Side-chain swaps in a minibinder against a PilZ domain-containing protein

The target is a PilZ domain-containing protein from Stutzerimonas.

Target sequence: MSDERRQQQRLPIPVTLEVFDASSGERLGRVVDLSLGGFMLLSEQPQTEGAHRCRITRIPPSVGLEELILGTECLWSRAGADDRHHWSGFHFDDLDEAQHLHLQALLECFSHTP

Starting minibinder sequence: MSLEELLKLLKELYLKMKRVKEAKEKGEDASELFEEGVDFYQYVQSKIAQKISEEIAEEARDLQLEFFMAPSNVEKLYEYFKKKIKERMEKEQQ

Folding the sequences together gives this model.
Amino acid sequence: MSDERRQQQRLPIPVTLEVFDASSGERLGRVVDLSLGGFMLLSEQPQTEGAHRCRITRIPPSVGLEELILGTECLWSRAGADDRHHWSGFHFDDLDEAQHLHLQALLECFSHTP
Amino acid sequence: MSLEELLKLLKELYLKMKRVKEAKEKGEDASELFEEGVDFYQYVQSKIAQKISEEIAEEARDLQLEFFMAPSNVEKLYEYFKKKIKERMEKEQQ
Repeated sequence: MSDERRQQQRLPIPVTLEVFDASSGERLGRVVDLSLGGFMLLSEQPQTEGAHRCRITRIPPSVGLEELILGTECLWSRAGADDRHHWSGFHFDDLDEAQHLHLQALLECFSHTP
Repeated sequence: MSLEELLKLLKELYLKMKRVKEAKEKGEDASELFEEGVDFYQYVQSKIAQKISEEIAEEARDLQLEFFMAPSNVEKLYEYFKKKIKERMEKEQQ
């Protein structure tokens, strides 16, 4: 509900969050939709359904974090119209209080509109 | 931004996605155009929220997945939001 009424401060450069597999170091893709329950990933390869430990990077300095590491579950992965990109839905595992607060701050920055 | 400028942004989004389809049909790499389209869609959605309504913007958010998974819907989505913008323009003339 607060997201629907918020007109956030405009950033000069679009916020682009990149996601890596925390175990392998492989870049998975970038976030294209974010909520407190999960995120949608745009990637150049399909994502395997199941558990992923994700490292979210390129976080704006205003959040006060260099990265956010979260346990997730990939629920689905589908090819995009260009036959090269894939869209995938990820659900966050249980979050502790600090993770919740950081995610809320990240969501505010990601949802920012001009 | 004016509603006329929002119509131009919507048209530009439509044309970007047609170019993605054309590039794919030619066997060309459309990856950058596709990514630009995703970012541009979200920008247009935010302007719909500001200029039309949060309800219509949420519809655009809900349709994003289908829009980028099935480009055959691109014209339908374009026409729908074009109609919503034009209806708003008519109300502002009163």

All structures and binding outcomes described here are computational predictions, and none comes from an assay.

The first mutant changes binder valine 38 to glutamate in helix 2 and arginine 61 to histidine in helix 3; relative to the starting design, predicted binding deteriorates. Originally, Val38 rests against target Val32, Leu42 and Trp87, and Arg61 forms a salt bridge with target Asp33. The mutant cannot be placed reliably on the target. Burying a charge or losing the salt bridge could each be responsible. The starting design remains the template, the best design so far on which each new mutant is built.

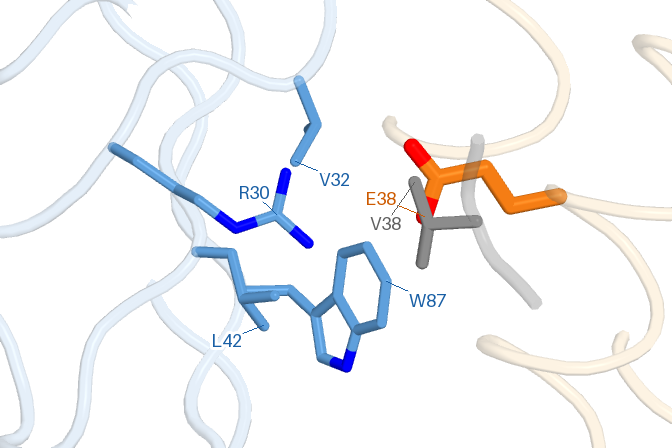
Valine 38 to glutamate, with the old side chain in gray, the new one in orange and target Arg30, Val32, Leu42 and Trp87 in blue. Only one of the repeated predictions is pictured each time, with dashes for its possible hydrogen bonds; the text counts only contacts that most of the models share.

With proline 71 to alanine applied in a binder loop, binding is predicted to be maintained. Proline lies against target Ala81, which alanine only grazes, while binder Met69 gains a backbone hydrogen bond to that residue. The proline ring appears dispensable, but the swap is not kept.

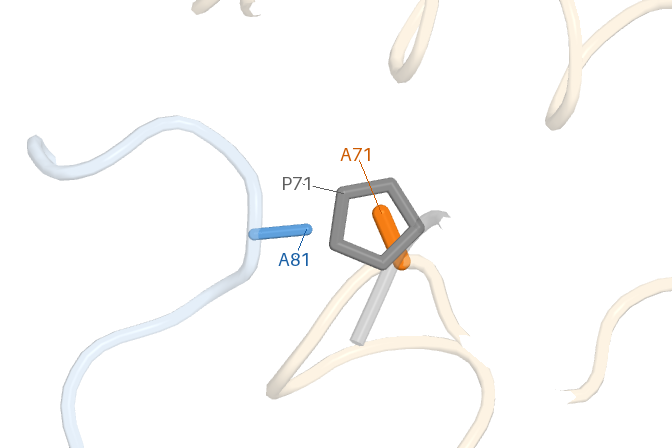
Proline 71 to alanine, beside target Ala81.

Modeling suggests that alanine 30 to tyrosine, in the binder loop before helix 2, loosens binding. Alanine just brushes target Asp82, and the mutant has no dependable binding arrangement. There may be too little room for an aromatic ring here. The template is unchanged.

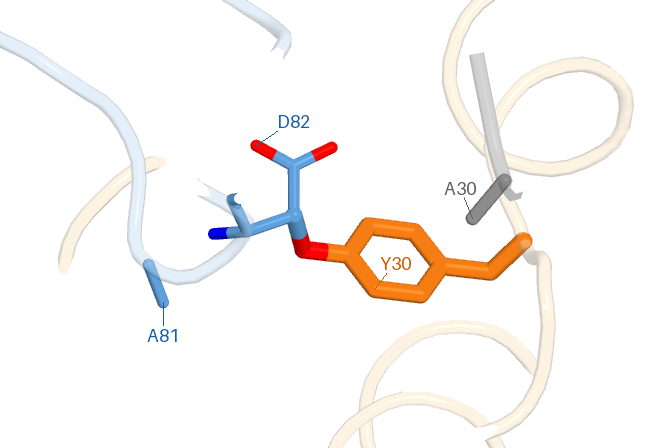
Alanine 30 to tyrosine, with target Ala81 and Asp82.

For glutamate 54 to valine in binder helix 3, predicted binding stays about the same. Neither side chain makes a lasting contact with the target, which may explain why removing the charge matters little. The swap is not carried forward.

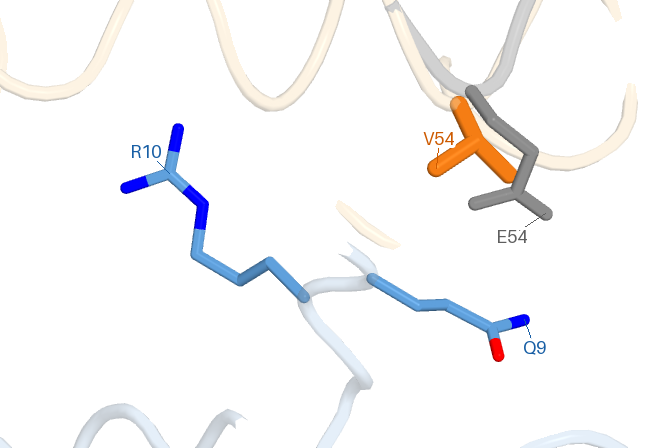
Glutamate 54 to valine, with target Gln9 and Arg10 and the old binder overlaid on the new pose.

With glutamate 54 to proline and glutamine 64 to leucine, both in binder helix 3, binding is expected to be enhanced. Gln64 lightly touches target Val32 and Trp87, whereas Leu64 and both residues at position 54 lack steady target contacts. Elsewhere, binder Phe34 reaches target Gly80, and binder Gln42 adds a hydrogen bond to target Arg30 and packing against Val32. The benefit may be indirect, since proline can suit the start of a helix and leucine its body, but neither swap can be credited alone. This mutant becomes the template.

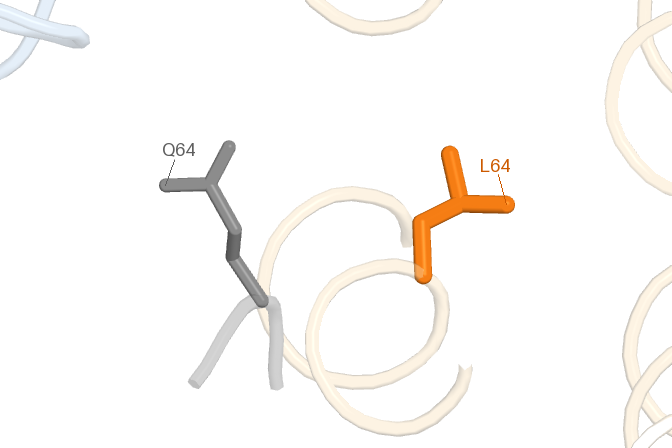
Glutamine 64 to leucine, with the old binder overlaid on the new pose and no target residue near enough to draw.

The modeled complex suggests that glutamine 42 to aspartate with serine 46 to valine, in binder helix 2, loosens binding. Gln42 hydrogen-bonds to target Arg30 and the Val32 backbone, whereas the shorter aspartate only skims Val32 and the like-charged Asp33. Val46 grazes target Phe110, where serine had no steady partner, and binder Gln50 loses its bond to the target Thr113 backbone. The lost hydrogen bonds are a plausible cause, and both swaps are dropped.

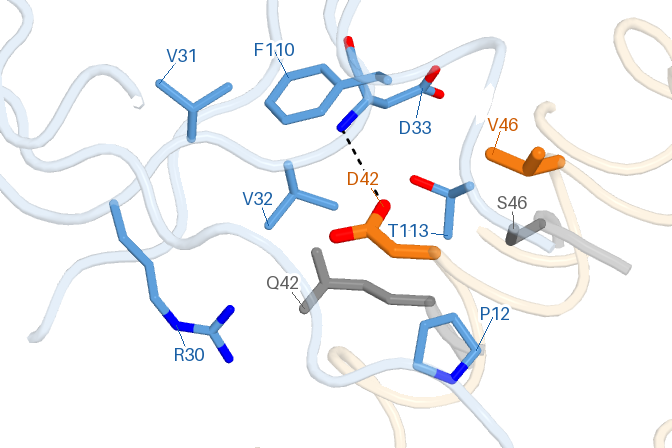
Glutamine 42 to aspartate and serine 46 to valine, with target residues including Arg30, Val32, Asp33 and Phe110.

For binder serine 46 to arginine, predicted binding improves on the template. The long side chain reaches the target's C-terminal tail, hydrogen-bonding to the backbone of Thr113 and Pro114 and lying against Thr113. This apparently outweighs the loss of the bond from binder Gln50 to target Thr113. Arg46 joins the template.

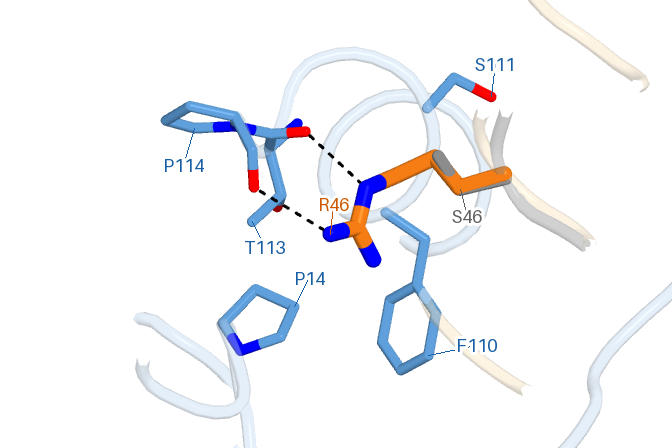
Serine 46 to arginine, with target Pro14, Phe110, Ser111, Thr113 and Pro114 and the old binder overlaid on the new pose.

With serine 31 to asparagine applied in binder helix 2, predicted binding is greatly reduced. Serine sits against target Arg84, while asparagine instead hydrogen-bonds to His85. Binder Phe34 also loses target Ala81, and binder Gln42 its bond to target Arg30. The larger residue may shift the helix at a cost that its new bond cannot repay. The template keeps serine.

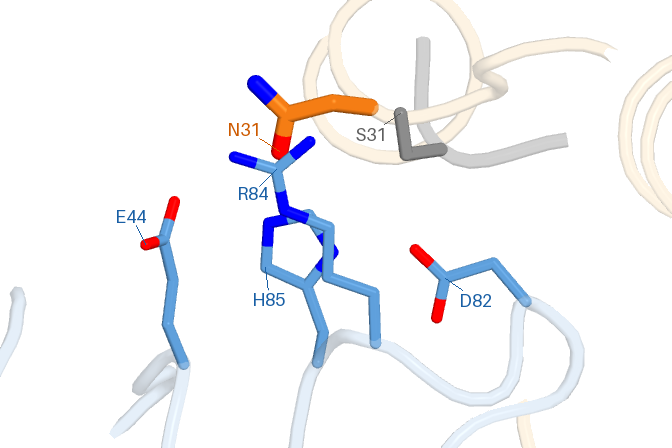
Serine 31 to asparagine, with target Glu44, Asp82, Arg84 and His85.

The model suggests that phenylalanine 34 to tryptophan with tyrosine 41 to phenylalanine, in binder helix 2, loosens binding considerably. Trp34 retains most of the packing against target Gly80, Ala81, Asp82, His85 and Trp87 and adds hydrogen bonds to Asp82 and His85. Phe41, however, lacks tyrosine's hydroxyl and loses both the bond to target Asp33 and the contact with Trp87. The salt bridge from binder Asp29 to target Arg84 also disappears. Either the missing hydroxyl or the bulkier ring could be responsible, and neither swap is kept.

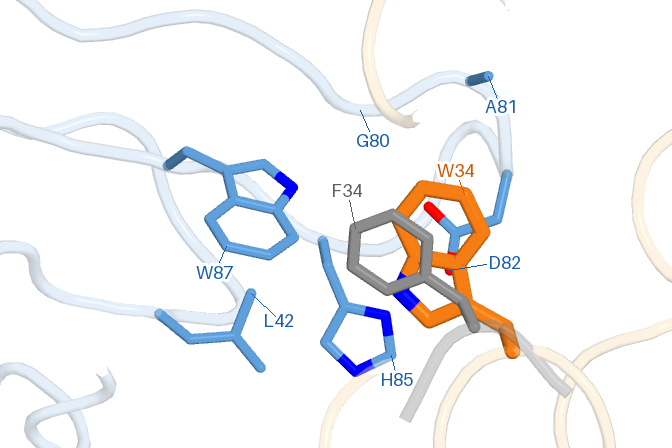
Phenylalanine 34 to tryptophan, with target Leu42, Gly80, Ala81, Asp82, His85 and Trp87.

For lysine 24 to leucine in binder helix 1 together with arginine 46 to tyrosine, predicted binding deteriorates. Leu24 touches target Asp82 but cannot replace lysine's salt bridge with Asp83. Tyr46 bonds to the backbone of target Phe110 instead of Thr113 and Pro114. Each swap removes a long, positively charged side chain from its partner, so either may contribute. The template stands.

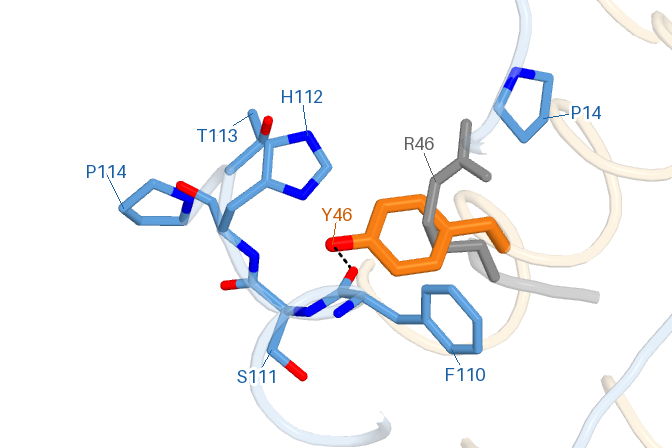
Arginine 46 to tyrosine, with target Pro14 and Phe110 through Pro114.

With binder phenylalanine 34 to isoleucine applied alone, binding is predicted to be sharply reduced. The phenyl ring spans target Gly80, Ala81, Asp82, His85 and Trp87, and without it no convincing complex emerges. A shorter, branched side chain probably cannot cover this surface, even though it is hydrophobic. Phe34 stays.

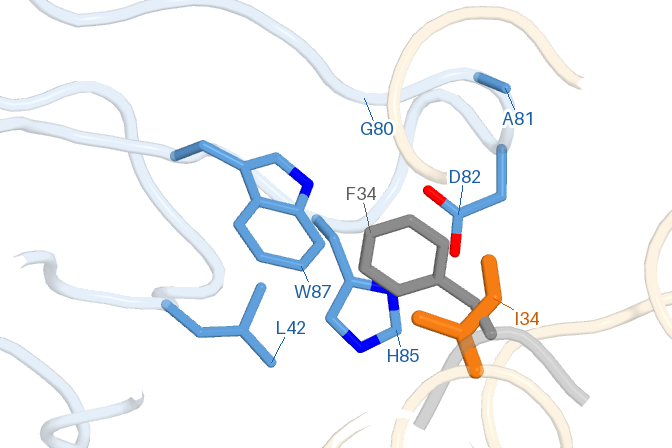
Phenylalanine 34 to isoleucine, with target Leu42, Gly80, Ala81, Asp82, His85 and Trp87.

The modeled complex suggests that phenylalanine 40 to threonine, in binder helix 2, leaves binding essentially unchanged. Phe40 only brushes target Gln8, and threonine has no steady partner. Changes elsewhere may cancel out: binder Tyr43 gains target Pro12, for example, while binder Glu35 loses target His85. The position seems peripheral, and the swap is not adopted.

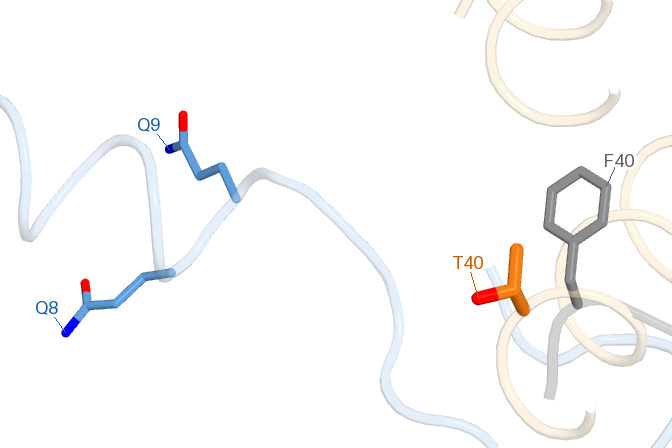
Phenylalanine 40 to threonine, with target Gln8 and Gln9.

For methionine 69 to phenylalanine, in the binder loop after helix 3, predicted binding improves greatly. Both residues lie against target Trp76, Arg78 and Trp87, and the only added contact is between binder Lys24 and target Asp82, so the contacts alone do not explain so large a gain. A flat, rigid ring may fit the tryptophans and arginine better than flexible methionine does. Phe69 enters the template.

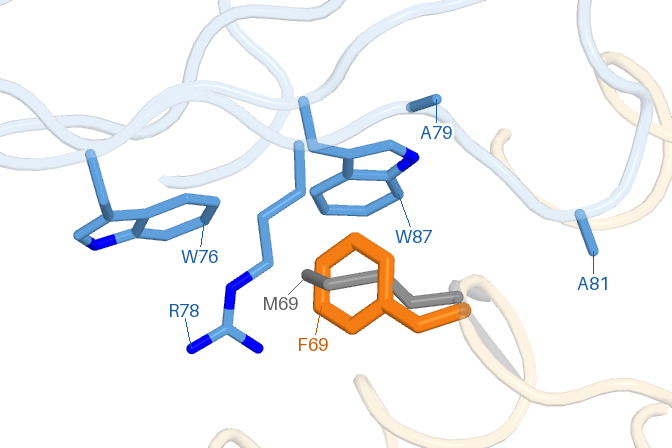
Methionine 69 to phenylalanine, with target Trp76, Arg78, Ala79, Ala81 and Trp87.

With leucine 65 to methionine and phenylalanine 68 to leucine in binder helix 3, binding is expected to be reduced. Met65 keeps target Met40 and Trp87 and adds Trp76. Leu68 preserves the backbone bond with target Ala81 and the contact with Trp87, although binder Phe34 loses Trp87. The swapped residues' own contacts offer no explanation, but packing around target Trp87 may be less snug. Both swaps are discarded.

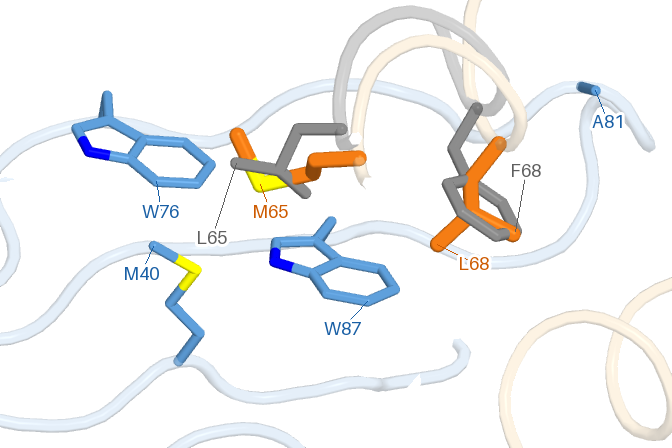
Leucine 65 to methionine and phenylalanine 68 to leucine, with target Met40, Trp76, Ala81 and Trp87.

The model suggests that binder leucine 65 to isoleucine with proline 71 to valine tightens binding. Ile65 adds target Trp76 to Met40 and Trp87, but so did methionine, so that contact does not guarantee a gain. Val71 gives up proline's contact with target Ala81 and only grazes Arg78. Meanwhile, binder Ala70 forms a backbone hydrogen bond with target Ala79, and binder Lys21 and Phe34 reach target Ala81 and Leu42, respectively. The binder loop may settle more favorably, though the contributions cannot be separated. Both swaps pass into the template.

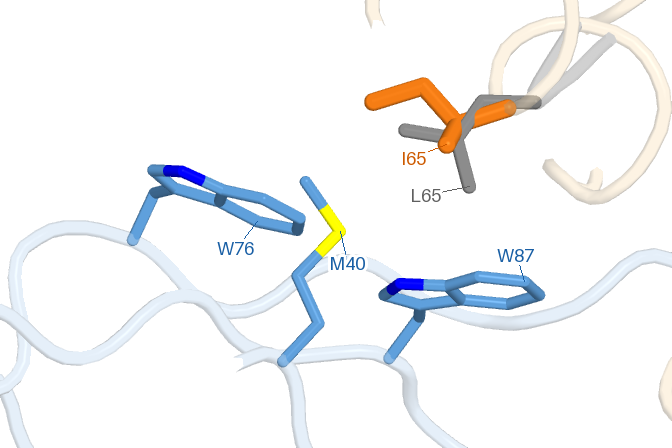
Leucine 65 to isoleucine, with target Met40, Trp76 and Trp87.

For arginine 46 to glutamine in binder helix 2 with glutamate 66 to lysine in helix 3, predicted binding deteriorates severely. Gln46 engages the target Phe110 backbone and Ser111 instead of Thr113 and Pro114. Lys66 loses glutamate's salt bridge with target Arg78 and finds no replacement. Shorter reach and charge reversal may both contribute, and the template is retained.

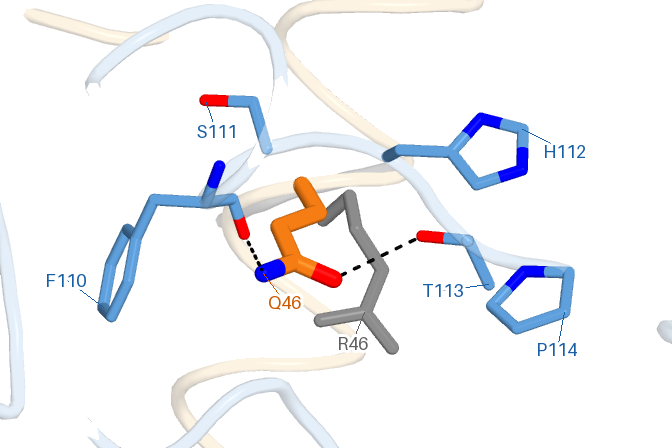
Arginine 46 to glutamine, with target Phe110 through Pro114.

With aspartate 29 to tyrosine in a binder loop and glutamine 42 to leucine in helix 2, predicted binding is greatly reduced. In the template, Asp29 pairs with target Arg84, and Gln42 hydrogen-bonds to target Arg30 and the backbone of Val31 and Val32. No trustworthy complex is obtained for the mutant, possibly because tyrosine lacks the charge and leucine the amide that these contacts need. Neither swap is kept.

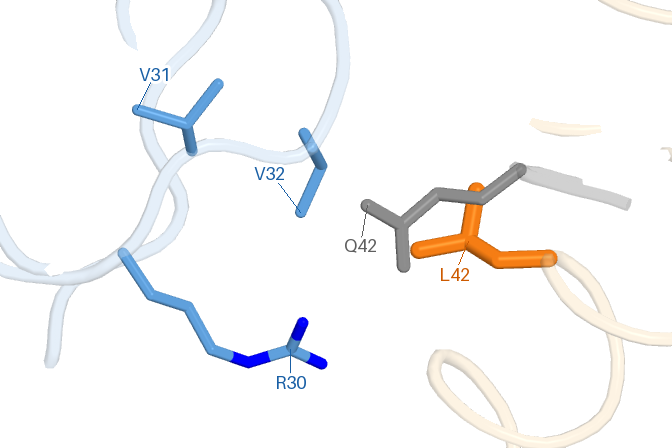
Glutamine 42 to leucine, with target Arg30, Val31 and Val32.

The best design overall carries serine 46 to arginine, glutamate 54 to proline, glutamine 64 to leucine, leucine 65 to isoleucine, methionine 69 to phenylalanine and proline 71 to valine. Its interface is modeled with confidence, and it is predicted to bind far better than the starting design.

Final minibinder sequence: MSLEELLKLLKELYLKMKRVKEAKEKGEDASELFEEGVDFYQYVQRKIAQKISPEIAEEARDLLIEFFFAVSNVEKLYEYFKKKIKERMEKEQQ

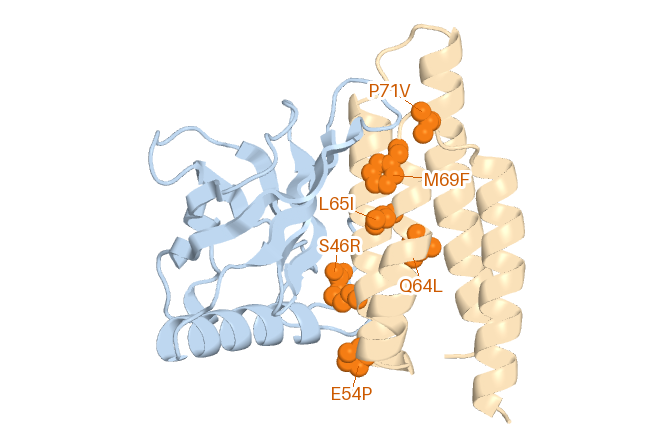
The whole final complex, with the target in pale blue, the binder in pale orange and the side chains that differ from the start as orange spheres.

Against this target, the predictions favor a hydrophobic center covering Trp87, Trp76, Met40, Leu42 and Val32. The binder supplies it with phenylalanine at 34 and 69, each supported by a single swap, along with Val38, Ile65 and Phe68, which are tested only in pairs. Backbone hydrogen bonds from binder Phe68 and Ala70 to target Ala81 and Ala79 line this patch.

Around the center, the predictions favor polar side chains of matching reach and charge. Binder Arg46 holds the backbone of the target's tail. With less direct support, binder Gln42 bonds to target Arg30 and the adjoining strand, and binder Tyr41 to target Asp33, while binder Lys24, Asp29, Arg61 and Glu66 pair with target Asp83, Arg84, Asp33 and Arg78, respectively. Binder positions 40, 54 and 71 appear tolerant of change. The predictions argue against enlarging binder Ala30 or Ser31, replacing the Phe34 ring, putting a charge in the hydrophobic center, or giving up the surrounding salt bridges and hydrogen bonds.